Mutating a minibinder against a cytochrome c domain protein

The target is a cytochrome c domain-containing protein from an Acidobacteriota bacterium.

Target sequence: MTNLVDKIQKTMPFTSPGSLSRPQSIDLAAYILRSGKFPAGQTELNEAALAQIAFPAAQSSAAPTVTSSGGSLPPPEGNLAELMRAIAFPNANIIFNTQLKDPGAQAKKELAKSPFDYVEWGATVYPGWLAIDQAAVALSESAPLLLTPGRKCQNGRPVPVDRADWKQYVAALVEVGKLAHQLSQKRDYDAFLDISEKLNDACANCHKVYRDKGGAEGSGATRCQ

Starting binder sequence: SKIEELKLRFGLLLAEVVEKVKKKNKADEREGRALFVEGLKEAFAIIREAAEEAGVDFEELGIPDLFEGMNPKAQFELAKELAEEALEKRRQ

A model of the two together, with the target as the first chain:
């Protein structure tokens, strides 16, 4: 173990050898041993090969494999409303809150005096711009779940994943989430307020057609919530 | 009906909030947005209590659902529309 950790610390990351701390090198070595993968005798490590090694934490030996070779996937667990409430709603609210508060001025939250609440504590761990980073990632990476075949609306109708406008609304959400992440990384509050507007538009454009009762084309015939 | 009366009362509460927020917005739009969100929260609470007294399930009114998926600025625009609708109904 020590020899493997020493080798990792001295040789990795490939682009900046020796920049990993000892604890980081130990974590990487443990991941490699658990996965049973470190290419023996490989004479050239490149950024792609190292990234594969550095990233298999999501592909650890116990990690679920979501890739299939074209076989049928299990049906999605939740309906559209549950998916929206589980991921889109809380994360959009984090970004919308930037219209009320500058994330950079949002210091730490104080926990309620008592009793200890694990959910309340967890909400304090990634404050300010870290929360915005994570919300943007959640929106952009989860938006493709809106295209999952077999998902149902709350009313039992199939989610119309094949409609061109549905795909366009999902694509818009992905792009706005990516832009939100990029701007969040810059910590520029004034620039980020424009993203809150763009996120609102991405949500509203889909909701007018598929959720809201008074939408012009969504007069109930296309309702999916 | 009790439901229509509660919805009308909600719209009238929003009219009061909208007027306060318009005054605050002249000085500071971010503070105005914060004032609006607090006023909306209070309007929900007032109507929730009134619905309980009237034996109406507040969740079935769908009032908070109207504001989901919107940033505070968009919520304020919706509140202005609902306020105007309620003021028009009161005149009738």
């Amino acid at each position: 173990m020590t020899n493997l950790v020493d080798k990792i610390q001295k040789t990795m990351p490939f682009t900046s050898p020796g920049s990993l701390s000892r604890p980081q090198s130990i974590d990487l070595a443990a991941y490699i041993l658990r996965s049973g993968k470190f290419p023996a005798g490989q004479t050239e490590l490149n950024e792609a090969a190292l990234a594969q090694i550095a990233f298999p934490a999501a592909q650890s030996s116990a990690a679920p494999t979501v890739t299939s070779s074209g076989g049928s996937l299990p049906p999605p667990e939740g309906n559209l409303a549950e998916l929206m409430r589980a991921i889109a709603f809380p994360n959009a609210n984090i970004i919308f809150n930037t219209q009320l508060k500058d994330p950079g001025a949002q210091a730490k939250k104080e926990l309620a005096k008592s009793p200890f609440d694990y959910v309340e504590w967890g909400a304090t761990v990634y404050p300010g711009w870290l929360a915005i980073d994570q919300a943007a990632v959640a929106l952009s990476e989860s938006a493709p779940l809106l295209l999952t075949p077999g998902r149902k609306c709350q009313n039992g109708r199939p989610v119309p994943v094949d409609r061109a406008d549905w795909k366009q609304y999902v694509a818009a959400l992905v792009e706005v989430g990516k832009l939100a992440h990029q701007l969040s990384q810059k910590r520029d509050y004034d620039a980020f307020l424009d993203i809150s507007e763009k996120l609102n538009d991405a949500c509203a454009n889909c909701h007018k057609v598929y959720r809201d009762k008074g939408g012009a084309e969504g007069s109930g015939a296309t309702r999916c919530q | 009906s009790k439901i229509e009366e509660l919805k009308l009362r909600f719209g009238l509460l929003l009219a009061e909030v909208v007027e306060k927020v318009k005054k605050k917005n002249k000085a500071d739009e971010r503070e105005g947005r914060a004032l609006f969100v607090e006023g909306l929260k209070e309007a929900f609470a007032i109507i929730r209590e009134a619905a309980e007294e009237a034996g109406v399930d507040f969740e079935e009114l769908g009032i908070p659902d109207l504001f989901e998926g919107m940033n505070p600025k968009a919520q304020f625009e919706l509140a202005k529309e609902l306020a105007e609708e309620a003021l028009e109904k009161r005149r009738q």

All structures and binding effects described here are predicted by computer, and none has been measured in a laboratory.

What happens with G69T+P72M, which changes a binder loop and the start of helix 4 just after it?

Prediction: The variant binds more weakly than the starting design, which stays in place. Binder Gly69 lies lightly against target Phe89, Phe96, Asn200, Cys203 and His207, while Pro72 packs against target Phe96, Gln99 and Leu100. The variant has no reliable bound position. Threonine may crowd the glycine's space, or flexible methionine may fit less well than the compact proline ring, but the pair cannot be separated.

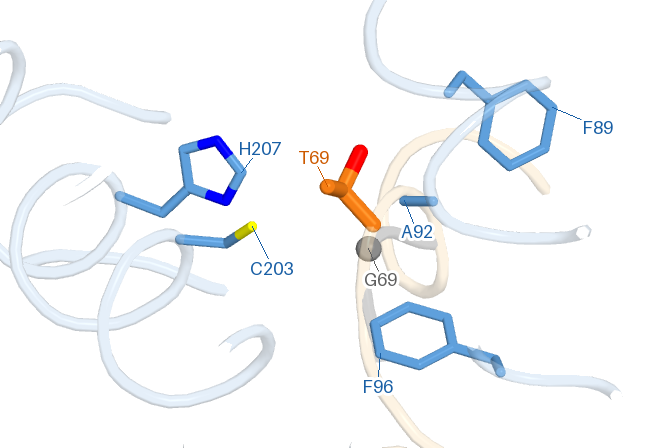
G69T is shown with target Phe89, Ala92, Phe96, Cys203 and His207, with the old side chain gray, the new one orange and target residues blue, as in all close-ups. Dashes in these pictures mark polar contacts in a single prediction; some don't hold up in repeat predictions, and the text doesn't count them.

How does M70S, in the same binder loop, affect binding?

Prediction: This is a large loss, and the mutation is dropped. Binder Met70 only grazes target Phe96 and Asn200, yet with serine no dependable complex emerges. Such light contacts hardly explain the result. Methionine may help hold the loop in shape.

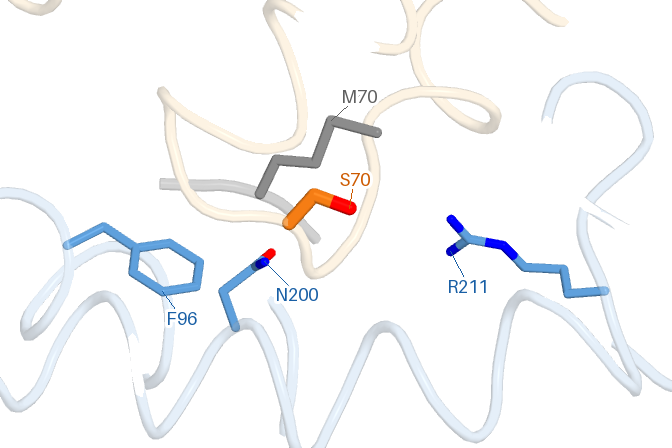
M70S is shown with target Phe96, Asn200 and Arg211.

What does R33Q do in binder helix 2?

Prediction: Binding is about the same, so the starting design stays. Binder Arg33 packs against target Gln99 and hydrogen bonds to its backbone, whereas the shorter glutamine just brushes Gln99 and Leu100. Elsewhere, binder Arg30 loses its packing on target Leu100, Asn71 its hydrogen bond to the Ser196 backbone, and Pro72 its packing on Phe96. The contacts alone would suggest a loss, so the arginine's bond appears dispensable.

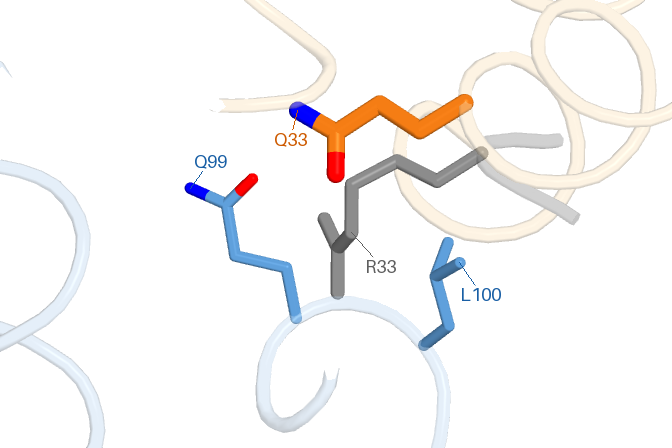
R33Q is shown with target Gln99 and Leu100.

What follows from N71H, at the end of the binder loop?

Prediction: The variant binds much more weakly and is set aside. Binder Asn71 packs against target Phe96, Gln99 and Asn200. It also hydrogen bonds to the backbone of target Ser196 and, through its own backbone, to Asn200. With histidine the binder finds no trustworthy placement. The ring probably cannot reproduce the fit and bonding geometry of the small amide.

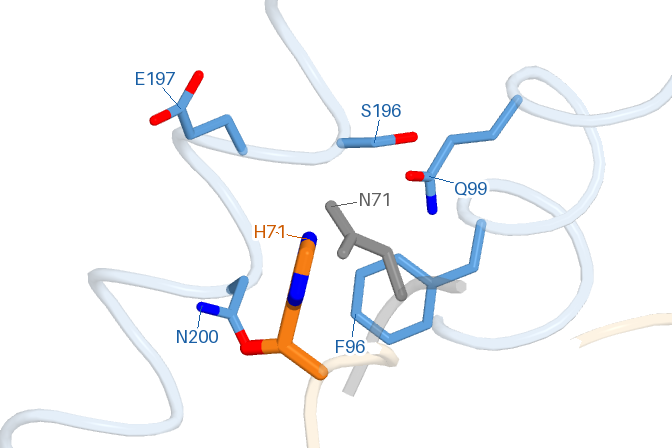
N71H is shown with target Phe96, Gln99, Ser196, Glu197 and Asn200.

How does R30L, in binder helix 2, compare with the starting design?

Prediction: There is essentially no change, and the mutation is not kept. Binder Arg30 packs against target Leu100 and hydrogen bonds to Tyr189. Leucine keeps the packing but cannot make the bond, and binder Arg33 also loses its bond to the target Gln99 backbone. Nonpolar contact with Leu100 seems to be enough here.

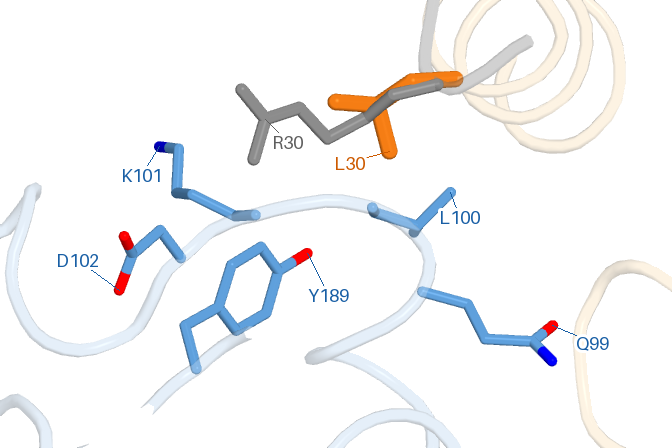
R30L is shown with target Gln99, Leu100, Lys101, Asp102 and Tyr189.

What is the effect of E68K+G69D, at neighboring positions in the binder loop?

Prediction: A large loss results, and neither mutation is retained. Binder Glu68 packs against target Phe89, and its backbone hydrogen bonds to Arg211. The variant cannot be placed on the target with confidence. Lysine brings a positive charge near that arginine, while aspartate adds bulk and charge where Gly69 lies close to aromatic rings. Either could be responsible.

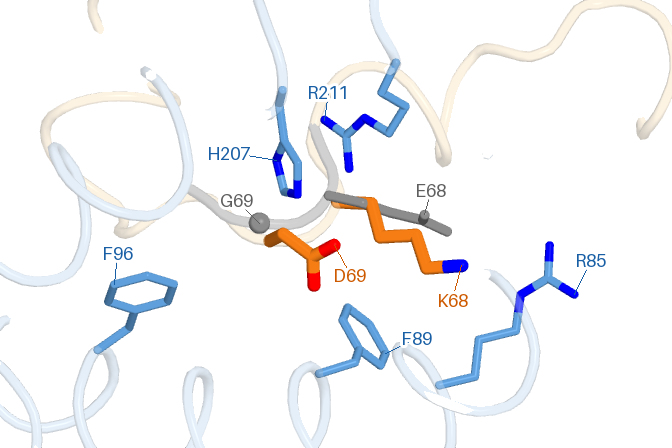
E68K+G69D is laid onto the earlier design's pose, with target Arg85, Phe89, Phe96, His207 and Arg211.

What about M70F, which puts an aromatic ring in the binder loop?

Prediction: Binding is much weaker, so Met70 stays. The methionine's light contacts with target Phe96 and Asn200 give way to an uncertain binding arrangement. Since both small serine and bulky phenylalanine fare badly, the position may need methionine's particular mix of length, flexibility and nonpolar character.

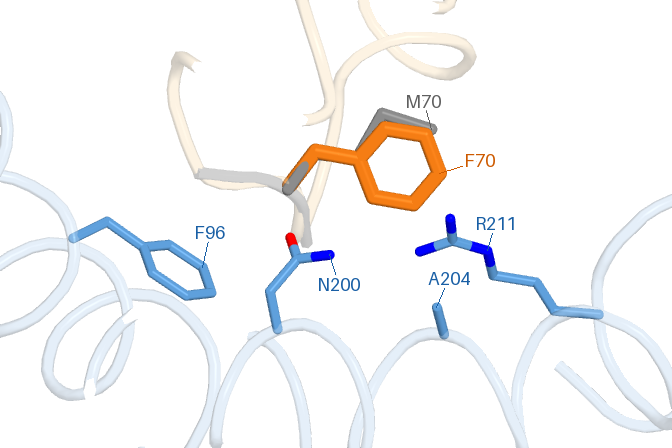
M70F is laid onto the earlier design's pose, with target Phe96, Asn200, Ala204 and Arg211.

What happens when I46E puts a negative charge in binder helix 2?

Prediction: The variant binds more tightly and becomes the best design so far, so I46E is carried forward. Neither Ile46 nor Glu46 makes steady contact with the target, which leaves the gain unexplained by contacts. An indirect effect on the binder's fold or overall charge is possible.

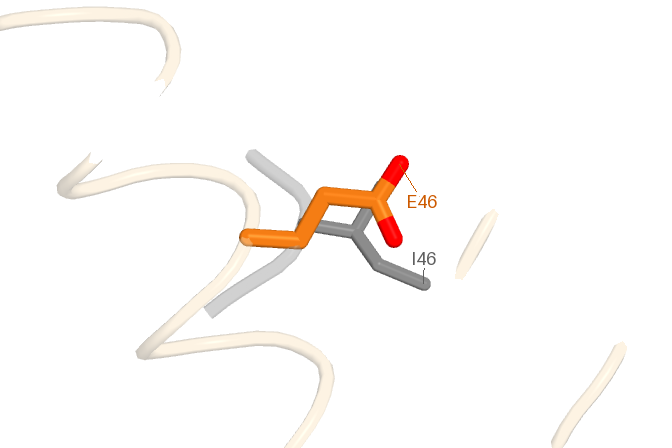
I46E is shown, with no target residue close enough to be drawn.

How does L66I+A74G, in binder helices 3 and 4, compare with the best design so far?

Prediction: This pair is a loss and is discarded. Binder Leu66 and its isoleucine replacement both skim target Arg211. Ala74 lightly touches target Asn200, a contact that glycine gives up. Glycine and isoleucine both favor helices less than the residues they replace, so the structure flanking the loop may suffer, though neither mutation is tested alone.

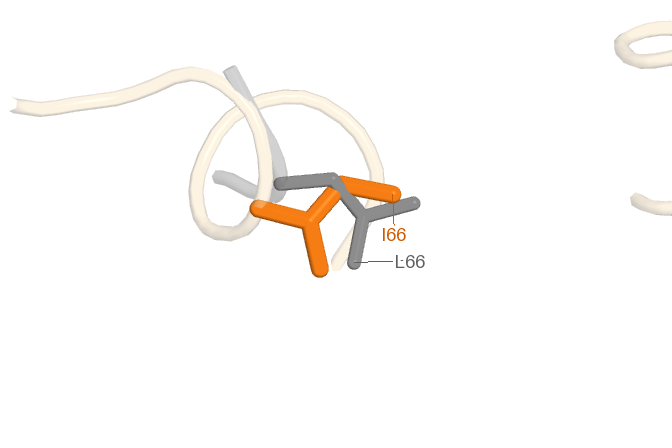
L66I is shown, with no target residue near enough to appear.

What does K73Y do near the start of binder helix 4?

Prediction: The variant binds far more weakly, and Lys73 stays. This binder lysine forms a salt bridge with target Glu197, and its backbone hydrogen bonds to Gln99. With tyrosine, no convincing bound arrangement is found. Losing the charge pair is a likely cause, and the bulky ring may add to the cost.

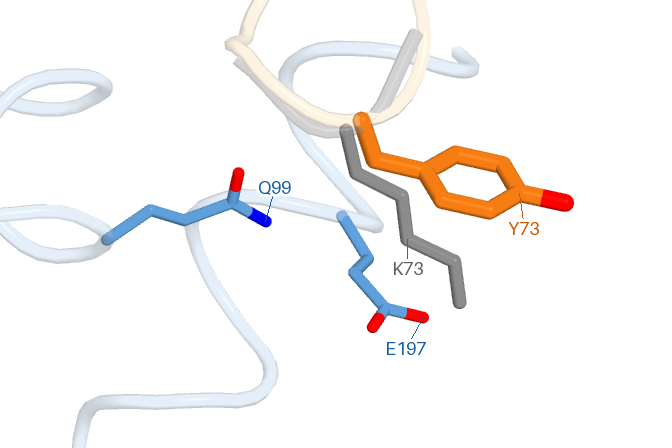
K73Y is laid onto the earlier design's pose, with target Gln99 and Glu197.

What comes of R30L+P72G, in binder helices 2 and 4?

Prediction: The loss is large, and both mutations are dropped. In the best design so far, binder Arg30 packs against target Tyr189, and Pro72 against Phe96, Gln99 and Leu100. The variant has no dependable placement. R30L alone made little difference in the starting design, so suspicion falls on P72G, which removes the packing ring and loosens the backbone.

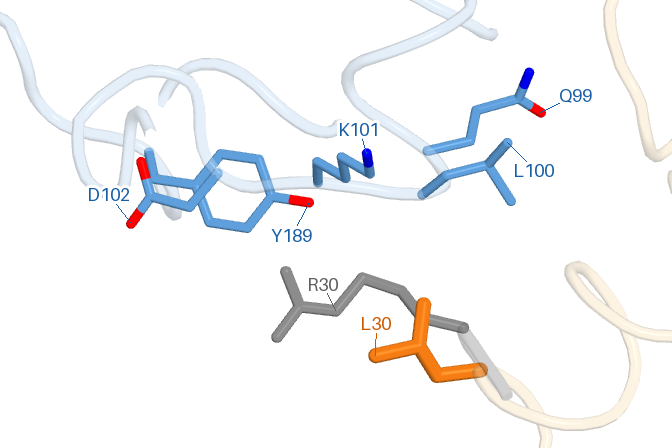
R30L is shown with target Gln99, Leu100, Lys101, Asp102 and Tyr189.

How does the binder respond to R33K+L66F, in helices 2 and 3?

Prediction: It binds much more weakly, so the best design so far stands. Binder Arg33 packs against and hydrogen bonds to target Gln99, and Leu66 grazes Arg211, but the variant's contacts are too uncertain to read. Because glutamine was tolerated at position 33, the larger ring at 66 is a plausible culprit, perhaps by disturbing the binder's own packing. This pairing cannot confirm that.

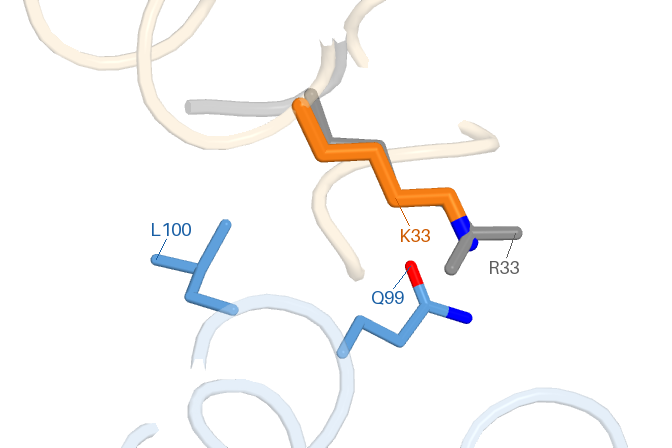
R33K is shown with target Gln99 and Leu100.

And what of R33L+D65E, also in binder helices 2 and 3?

Prediction: This is a gain, and both mutations join I46E in the best design so far. Binder Leu33 gives up the arginine's packing and hydrogen bond at target Gln99 and only brushes Gln99 and Leu100. At binder position 65, a light contact shifts from target Arg211 to Arg85. Leucine may suit the nonpolar Leu100, and glutamate favors helices more than aspartate does, but the contacts offer little explanation and neither mutation can claim the credit.

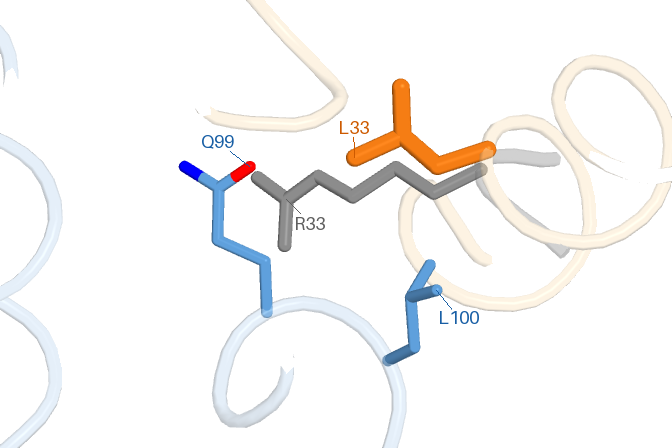
R33L is shown with target Gln99 and Leu100.

What results from E65H+N71K, in binder helix 3 and the loop?

Prediction: Binding is far weaker, and the pair is rejected. Binder His65 grazes target Arg211 and Gln225 as well as the Arg85 that Glu65 touched. Lys71 keeps the packing on target Phe96 and Asn200 and the backbone bond to Asn200, and it gains a salt bridge with Glu197. However, it loses Asn71's packing on Gln99 and its hydrogen bonds to both the backbone and side chain of Ser196. Together with N71H, this suggests that the asparagine's fit is hard to replace, although E65H may contribute.

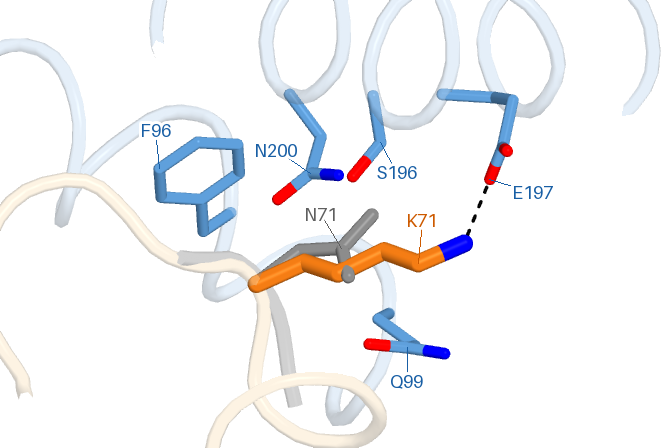
N71K is shown with target Phe96, Gln99, Ser196, Glu197 and Asn200.

How does M70D+K73S, in the binder loop and helix 4, turn out?

Prediction: The variant binds more weakly and is not kept. Binder Asp70 still brushes target Phe96 and Asn200 but loses the light contact that Met70 now has with Arg211. Ser73 hydrogen bonds to target Gln99, as binder Asn71 newly does, but the salt bridge with Glu197 is gone. These bonds apparently fail to make up for removing the methionine and lysine, whose separate costs are unknown here.

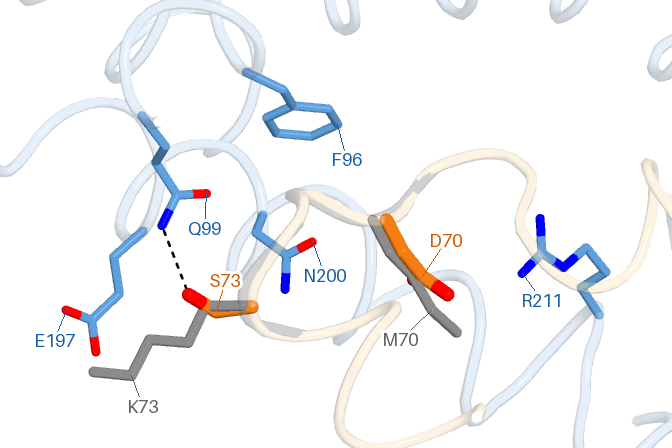
M70D+K73S is shown with target Phe96, Gln99, Glu197, Asn200 and Arg211.

What is the effect of E31K+A34Q, both in binder helix 2?

Prediction: The variant binds more tightly, and both mutations are kept. Binder position 31 has no steady target contact before or after. Ala34 barely reaches target Leu100, whereas the longer Gln34 packs against it and hydrogen bonds to its backbone. That added contact is a plausible source of the gain, though the charge reversal at 31 could also matter.

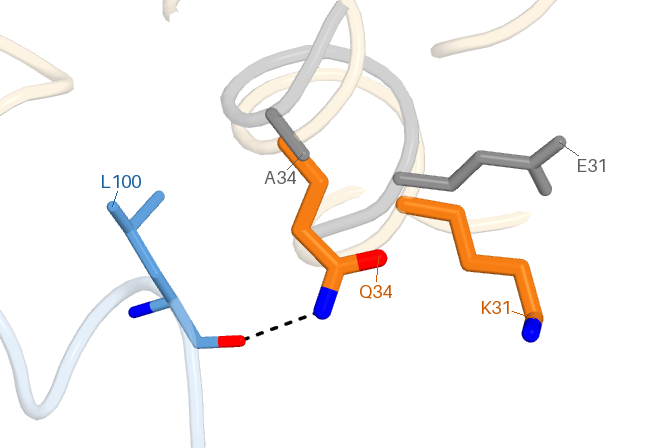
E31K+A34Q is shown with target Leu100.

The best design overall carries E31K+R33L+A34Q+I46E+D65E. It is predicted to bind much more tightly than the starting design, and its modelled interface is a confident one.

Final binder sequence: SKIEELKLRFGLLLAEVVEKVKKKNKADERKGLQLFVEGLKEAFAEIREAAEEAGVDFEELGIPELFEGMNPKAQFELAKELAEEALEKRRQ

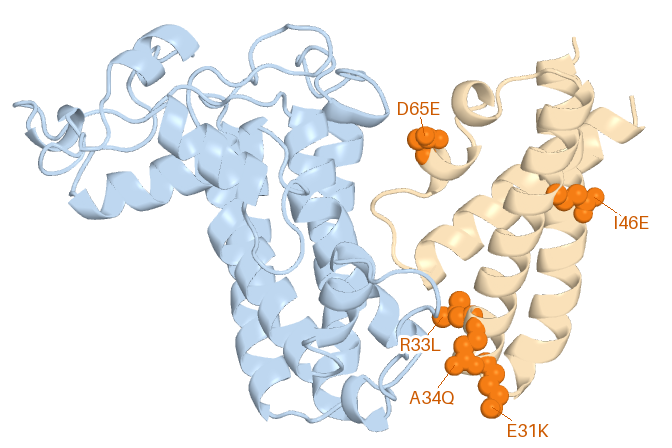
The whole final complex is shown with the target pale blue, the binder pale orange and the side chains that differ from the start as orange spheres.

Against this target, the predictions favor preserving binder residues 68 to 73. Glu68 packs on target Phe89 and bonds through its backbone to Arg211. Position 71 suits a small amide that fits against Phe96, Gln99 and Asn200 and hydrogen bonds to Ser196. Position 72 suits a compact proline against Phe96, Gln99 and Leu100, and position 73 a positive lysine that reaches Glu197. Gly69 and Met70 appear worth keeping despite their light contacts.

Binder helix 2 offers more freedom around target Leu100. The predictions favor side chains that pack against it at 30, 34 and 37, with arginine or leucine at 30, valine at 37, and a glutamine at 34 that also bonds to its backbone. Position 33 can do without its arginine, and glutamate is favored over isoleucine at 46, away from the interface. They argue against rings at 70, 71 or 73, against shrinking Met70, and against trading Asn71's hydrogen bonds for a salt bridge. On the weaker evidence of paired mutations, they also discourage replacing Glu68, Gly69, Pro72 or the flanking Leu66 and Ala74.